A binder for this site must solve two chemical problems at once: covering a nonpolar patch of proline, leucine and alanine, and accommodating the lysine, arginine and threonine side chains around it. Burying hydrocarbon is generally favorable, whereas burying a charge or polar group without a partner is costly. The target is a GAF domain-containing protein from Bacillaceae, and the binder is a helical minibinder of 77 residues. Every structure and outcome here is a model's prediction, and none comes from an experiment.

Target sequence: MAFNNQREESTEIKEKFLAECNMLRENMQIDFVGIALQQTEGLNITWPFVSGNTTNKYKYITVRYGKGIAGKVISTGAALSIDSFPDGISGKPTEYPIMLAERLFAVYAVPINFKGMPKGALLAGMRSPIVWSDTNIKQVKQMTTEIEKLLPYYFK

Starting binder: MLSEEEEEYYDFIFDLAEAVYKIAKKRGIKVEPGQFFALINYYPGIVSDSVEKLKETGDLEKVGEELYEKLMEKLNS

Computed backbone of the complex, before any changes:
């Protein structure tokens, strides 16, 4: 009984995260949305929830705190954009595995906070050029509020 | 923007990294899913040879096993 309730609740929460990714992708009319989360133990960061992916490669991405788009967003607590991958990036393209895995050209990523600390990143991405409008930025930042309501159930 | 050739190369790198990771897991080595993607980029000459073999044969399992052995030899040297 208790074990089954926890499994049903866990599945429901994962579906809510995915629903938020899908909703943002549809509302913004973009190619890709992903939620990166730092693991509860250690400093490793993975992509548990994505929408618009063309492969399953995201499941095999792990970056460390401070590394990659998600690691840099989490470590700095600041938004990060790439307008023309691989142009203008710090380091080599292989340091940005989500960009390679999903053939992303332009991204805008913002921190997701848990108990006042950046513990995740919400990424909006395109496989073609885009200028991230003020409306786009507001949509992404507004979605972090909804995602942050779900984090207590993920990080129990 | 990456060229089509560059995109294809990175697709092969992801395939090889996944194959090597699965071999390591099957053999009981404690590894993270993305660890071999990073390791591969440390040894580009070895990996480039593996990509060429994969393009020529299409045999991901065999090329992945050979790459795994080469990477483990480098880590033990």
């Amino acid at each position: 009984m208790a074990f089954n309730n926890q499994r049903e609740e866990s599945t429901e929460i994962k579906e809510k995260f995915l629903a938020e990714c899908n909703m943002l992708r549809e509302n913004m009319q973009i190619d890709f949305v992903g939620i990166a989360l730092q693991q509860t133990e250690g400093l490793n960061i993975t992509w548990p929830f994505v929408s618009g992916n063309t492969t399953n490669k995201y499941k095999y991405i792990t970056v460390r705190y401070g590394k990659g788009i998600a690691g840099k967003v989490i470590s700095t607590g600041a938004a990060l954009s790439i307008d023309s991958f691989p142009d203008g990036i710090s380091g080599k393209p292989t340091e940005y595995p989500i960009m390679l895995a999903e053939r992303l050209f332009a991204v805008y990523a913002v921190p997701i906070n848990f108990k006042g600390m950046p513990k995740g990143a919400l990424l909006a991405g395109m496989r073609s050029p885009i200028v991230w409008s003020d409306t786009n930025i507001k949509q992404v930042k507004q979605m972090t509020t909804e995602i942050e309501k779900l984090l207590p159930y993920y990080f129990k | 923007m990456l060229s089509e050739e560059e995109e294809e190369y990175y697709d092969f790198i992801f395939d090889l990294a996944e194959a090597v990771y699965k071999i390591a897991k099957k053999r009981g080595i404690k590894v993270e899913p993305g660890q071999f993607f990073a390791l591969i980029n440390y040894y580009p000459g070895i990996v480039s040879d593996s990509v060429e073999k994969l393009k020529e044969t299409g045999d991901l399992e065999k090329v992945g096993e050979e790459l795994y052995e080469k990477l483990m030899e480098k880590l033990n040297s």

Initially, the binder's first helix lays Tyr10 and Phe14 against the nonpolar patch, while its Glu7 and Asp11 pair with positive target residues. Its second helix contributes Gly34, Phe37 and Asn41. This design begins as the current lead, and each candidate is built from and compared with the lead of the moment.

Think of E32R as a predicted downgrade to binding. Binder Glu32 sits in a loop and only grazes target Gln39, Asn44 and Thr62. With arginine, the model cannot place the binder reliably. The charge reversal may be responsible, but such faint contacts do not settle the cause.

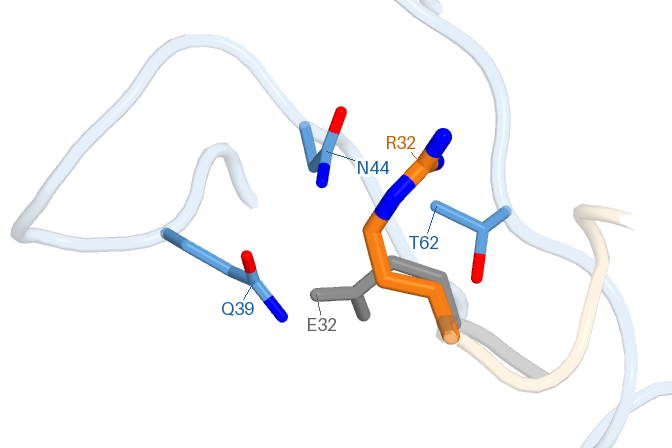
E32R laid onto the earlier pose near target Gln39, Asn44 and Thr62, with the old side chain gray, the new one orange and target residues blue. Each close-up shows one of several predicted models, with close polar atoms joined by dashes; the discussion ignores those that don't recur across predictions.

Model output for G34Q: severely impaired binding. Binder Gly34, in helix 2, forms a backbone-to-backbone hydrogen bond with target Tyr60, and the glutamine variant has no dependable docking. Glycine lets backbones approach closely, so a side chain here probably gets in the way.

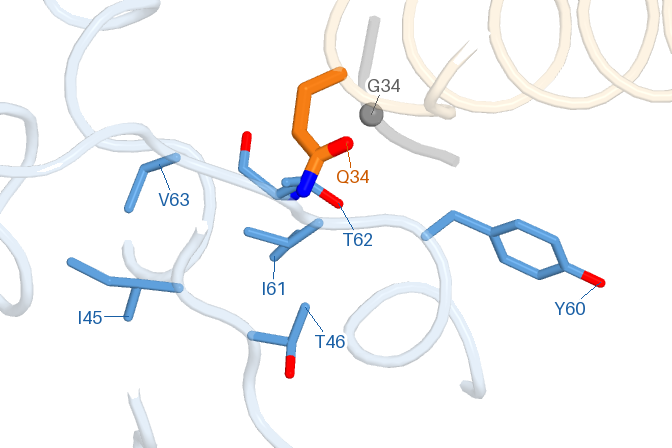
G34Q laid onto the earlier pose, with target residues including Tyr60, Ile61 and Thr62.

Per the model, binding after K22H moves neither up nor down. Binder Lys22, in helix 1, has no lasting target contact, and histidine merely brushes target Tyr60, apparently too lightly to matter. The edit is left behind.

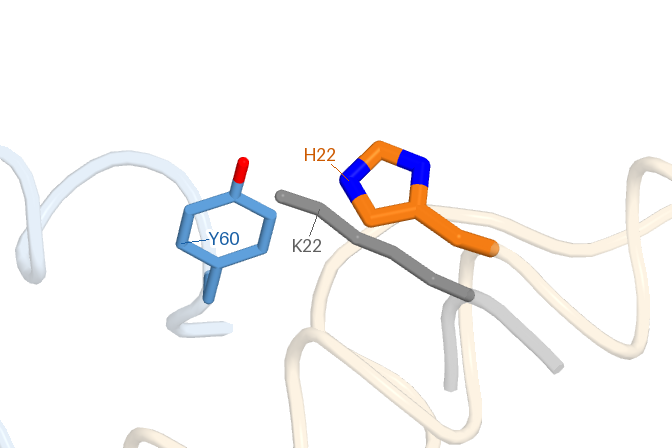
K22H beside target Tyr60.

Against the target, the E7W candidate is predicted to perform better than the current lead. Binder Glu7, in helix 1, lies against target Arg103 and forms a salt bridge with it. Tryptophan gives up the bridge but still rests on Arg103 and also reaches target Leu100. Its broad ring plausibly gains more from covering these side chains than the ion pair supplied. E7W is carried forward.

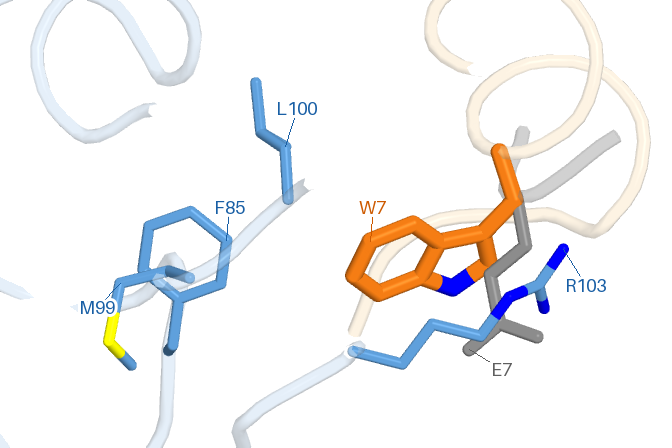
E7W with target Phe85, Met99, Leu100 and Arg103.

In simulations of the complex, the Y10M candidate is predicted to bind less favorably than the current lead. Binder Tyr10 covers target Pro93, Thr94 and Leu100, while methionine loses Pro93. Binder Leu2 picks up that proline, but a flexible chain seems a poor substitute for the flat ring. Tyr10 stays.

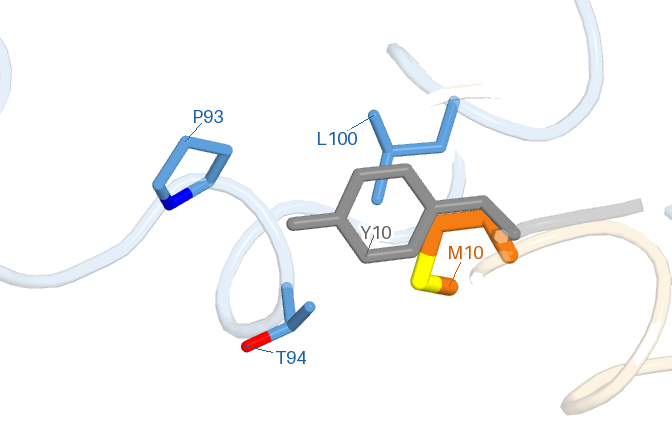
Y10M with target Pro93, Thr94 and Leu100.

Predicted binding under Y42D is essentially preserved. Neither tyrosine nor aspartate at this position in binder helix 2 holds a steady contact with the target, and the current lead is unchanged.

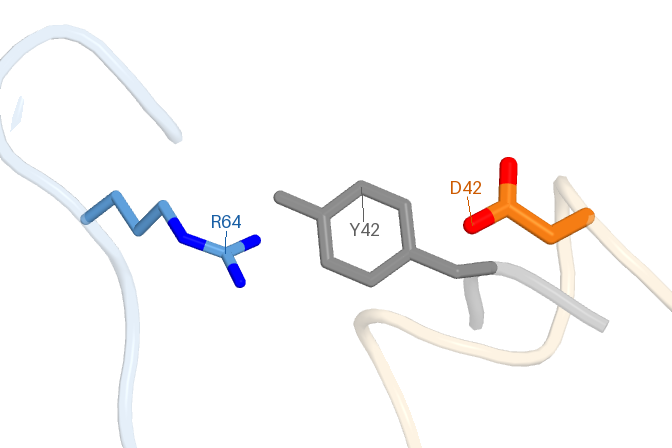
Y42D near target Arg64.

Think of Y42K as a neutral edit for modelled binding. Lysine also finds no lasting partner and is not adopted. Since opposite charges give the same outcome, binder position 42 probably lies outside the working interface.

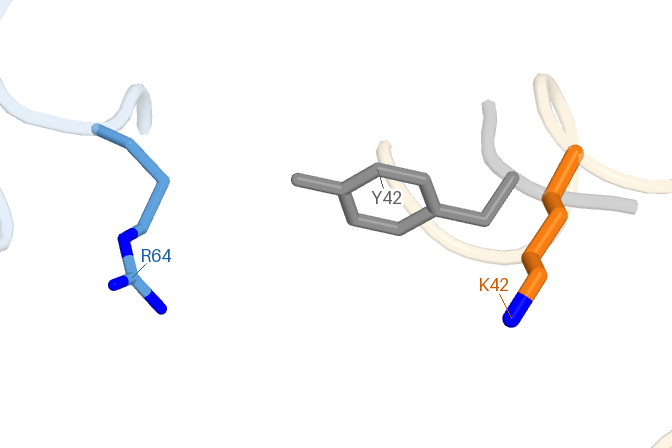
Y42K near target Arg64.

Model output for D11I: impaired binding. Binder Asp11 forms salt bridges with target Lys57 and Arg103, whereas isoleucine only skims target Leu100. Binder Asp15 takes over the pairing with Lys57, but the bridge to Arg103 goes unreplaced. A carboxylate appears to suit this spot between positive charges, and Asp11 stays.

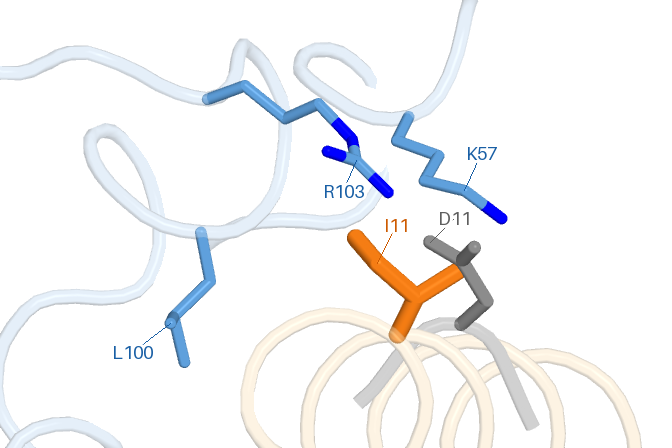
D11I with target Lys57, Leu100 and Arg103.

Per the model, binding after E4Q+W7E+E18W moves sharply downward. In the lead's first helix, Glu4 grazes target Arg103, Trp7 covers target Leu100 and Arg103, and Glu18 rests on target Tyr60. The candidate has no trustworthy pose. Undoing E7W likely explains part of the loss, but the edits' shares cannot be separated.

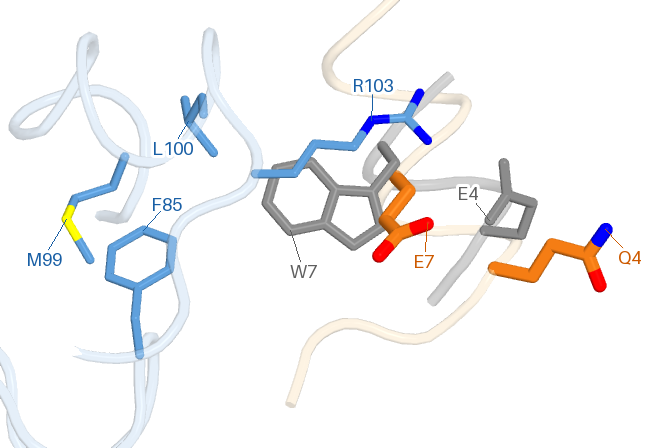
W7E and E4Q with target Phe85, Met99, Leu100 and Arg103.

The D11A+F14N+F37W candidate is predicted to perform worse than the current lead. Binder Ala11 loses the salt bridges. Binder Phe14 spans target Lys57, Ile61, Pro97, Leu100 and Ala101, of which asparagine retains only Lys57 and Ala101. Binder Trp37 meets target Pro97 as phenylalanine did.

Elsewhere, binder Asp15 and Glu18 pair with target Lys57, and target Tyr60 gains binder Lys22 while losing binder Pro33. These shifts apparently cannot offset the lost pairing and nonpolar cover, though only position 11 has been edited alone so far.

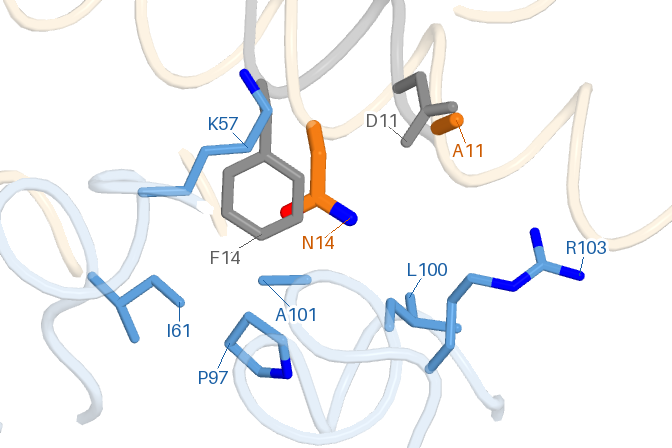
F14N and D11A with target Lys57, Ile61, Pro97, Leu100, Ala101 and Arg103.

In simulations, the F14Y candidate is predicted to bind less favorably than the current lead. Binder Tyr14 keeps all of phenylalanine's partners and adds a hydrogen bond to the backbone of target Pro97, so the contacts alone do not explain the loss. Stripping water from the hydroxyl in this nonpolar setting may cost more than the bond returns. Phe14 stays.

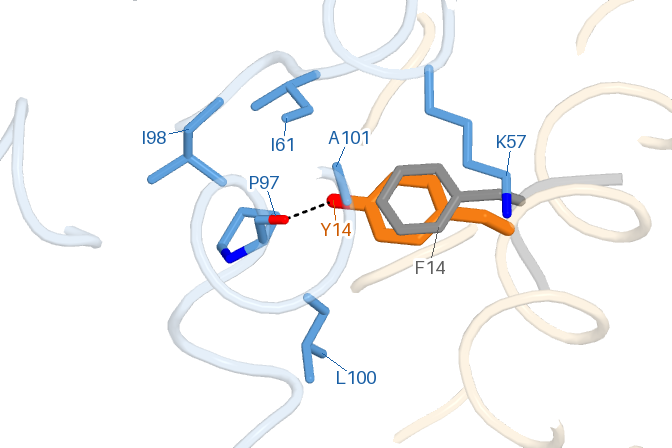
F14Y with target Lys57, Ile61, Pro97, Ile98, Leu100 and Ala101.

Computed binding under M1W+W7D+D11Q is greatly impaired. In the lead, Met1 lies on target Phe105, Trp7 covers target Leu100 and Arg103, and Asp11 supplies the salt bridges. The candidate cannot be docked with confidence. Losing ring and bridges together is a plausible cause, while the effect of M1W remains unknown.

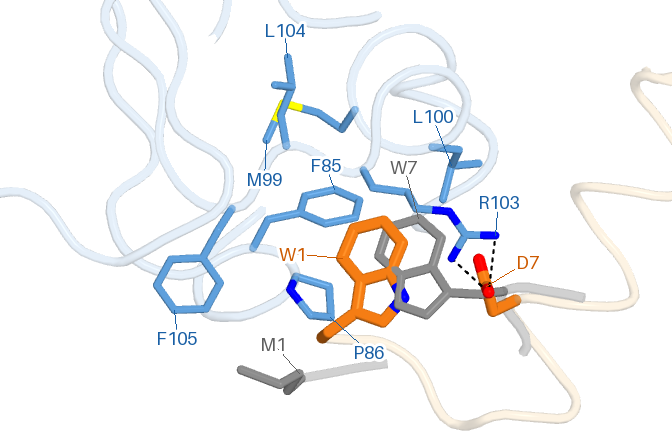
M1W and W7D with target residues including Leu100, Arg103 and Phe105.

Think of E4V+D11I+E32L as a large predicted downgrade. Nonpolar side chains replace binder Glu4 near target Arg103, the bridging Asp11, and Glu32, which in the current lead hydrogen-bonds to target Gln39. No reliable pose results. D11I alone costs less, suggesting that at least one of the other edits adds to the damage.

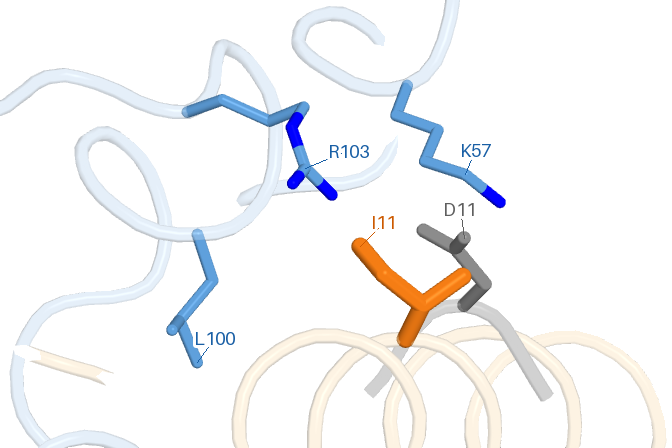
D11I with target Lys57, Leu100 and Arg103.

Model output for F37Y: greatly improved binding. Binder Phe37, in helix 2, rests on target Pro97. Tyrosine keeps that contact and adds a hydrogen bond to the backbone of target Thr94. The same substitution is unfavorable at binder position 14, so a hydroxyl's value evidently depends on its surroundings. Here it probably reaches its partner without disturbing the ring. F37Y joins E7W in the current lead.

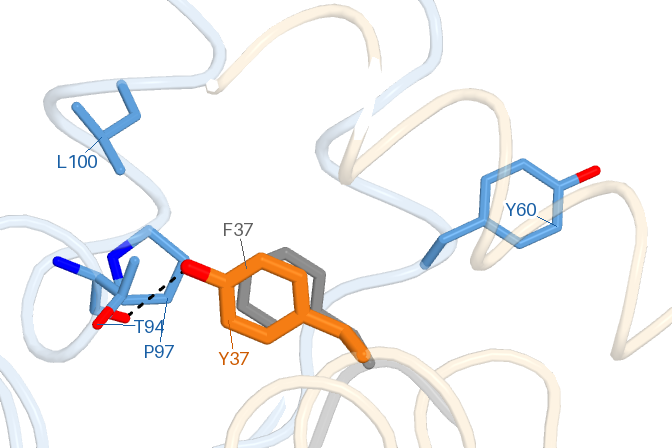
F37Y with target Tyr60, Thr94, Pro97 and Leu100.

Per the model, binding after Q35R+A38Q+N41V moves upward. Along binder helix 2, Arg35 grazes target Thr62 as glutamine did, Gln38 settles against Thr62 where alanine hardly reached, and Val41 keeps asparagine's contact with target Thr94. Binder Glu32 also gains packing and a hydrogen bond with Thr62. A closer fit around these threonines may explain the gain, but no edit is isolated. All three are carried forward.

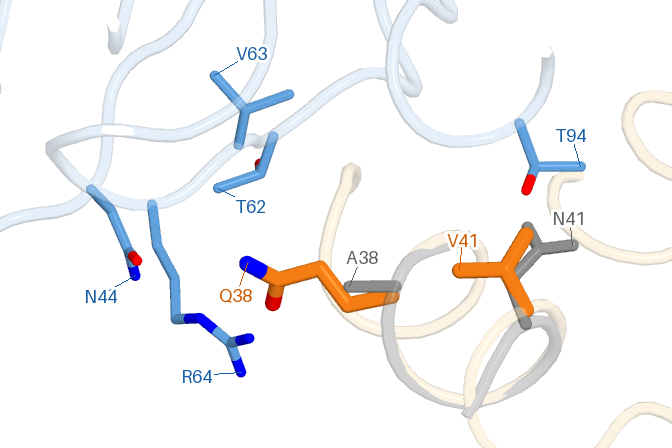
A38Q and N41V with target Asn44, Thr62, Val63, Arg64 and Thr94.

Against the target, the I13M+I40Q+L75V candidate is predicted to outperform the current lead. Binder Met13, in helix 1, reaches target Thr94, where isoleucine had no stable contact. Binder positions 40 and 75, in helices 2 and 4, stay clear of the target, and binder Met1 leaves target Phe105. Methionine's reach is the visible gain, though the other edits could act through the binder's fold. All three are kept.

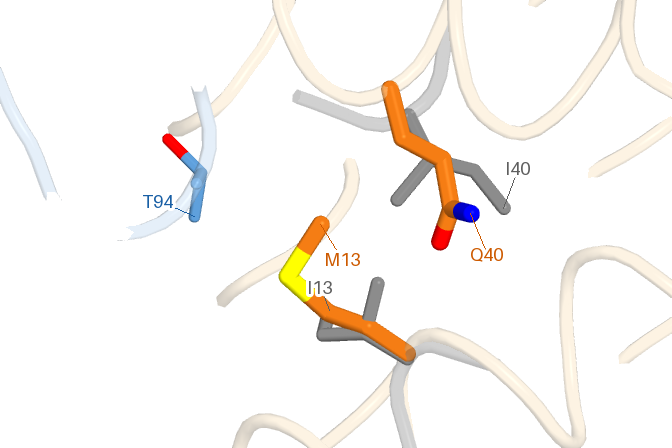
I13M and I40Q with target Thr94.

In simulations, the Y42E candidate is expected to bind about as favorably as the current lead. Binder Tyr42 now brushes target Arg64, but glutamate forms no steady pairing with it, and binder Arg35 comes close to that like charge. A nearby opposite charge does not guarantee a salt bridge. Tyr42 stays.

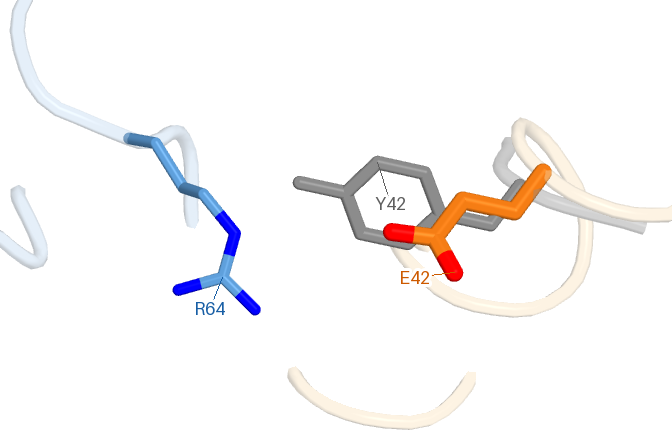
Y42E near target Arg64.

Predicted binding under S50A is preserved. Neither serine nor alanine at this position in binder helix 3 engages the target, and the edit is not adopted.

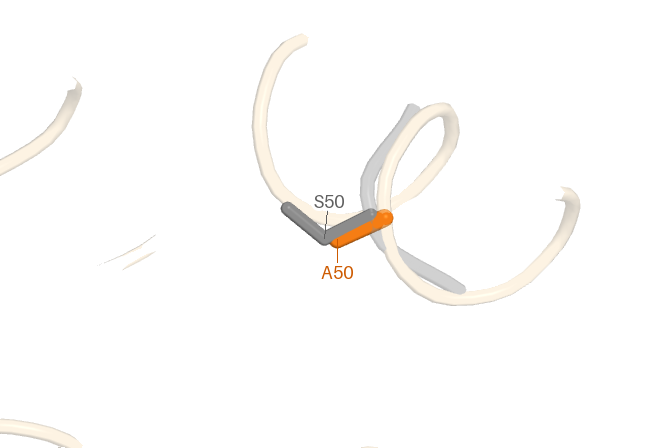
S50A, with no target residue close enough to be drawn.

The best design overall carries E7W+I13M+Q35R+F37Y+A38Q+I40Q+N41V+L75V. It is predicted to bind far better than the starting binder, and its interface is modelled with confidence.

Final binder: MLSEEEWEYYDFMFDLAEAVYKIAKKRGIKVEPGRFYQLQVYYPGIVSDSVEKLKETGDLEKVGEELYEKLMEKVNS

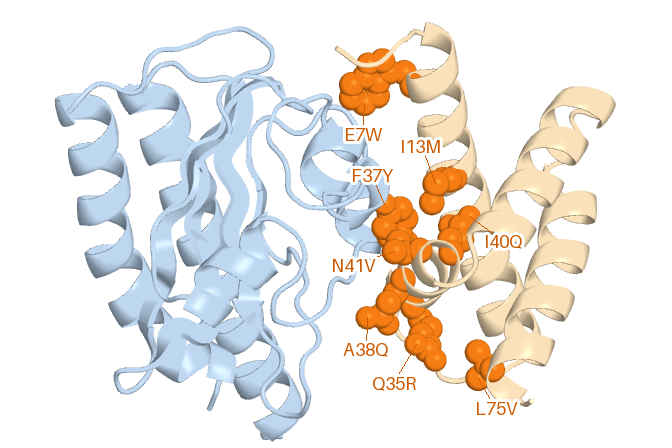
The whole final complex, with the target pale blue, the binder pale orange and side chains that differ from the start as orange spheres.

The predictions favor aromatic cover over the target surface formed by Pro93, Thr94, Pro97 and Leu100. On the binder, that means tryptophan at 7, tyrosine at 10, phenylalanine at 14 and tyrosine at 37, whose hydroxyl reaches the backbone of target Thr94. Beside these rings, they favor aspartate at 11 to pair with target Lys57 and Arg103.

Around this core, binder Glu18, Tyr21 and Pro33 lie against target Tyr60, and binder Glu32 hydrogen-bonds to target Gln39. Binder Met13 and Val41 cover target Thr94, while binder Gln38 rests on target Thr62 and hydrogen-bonds to target Asn44, although support for these three comes only from grouped edits. Binder positions 22, 42 and 50 are indifferent to the substitutions tried.

The predictions disfavor removing the binder's charge at 11, reversing it at 32, trading the ring at 10 for methionine, adding a hydroxyl at 14, or replacing Gly34 with a side chain as bulky as glutamine.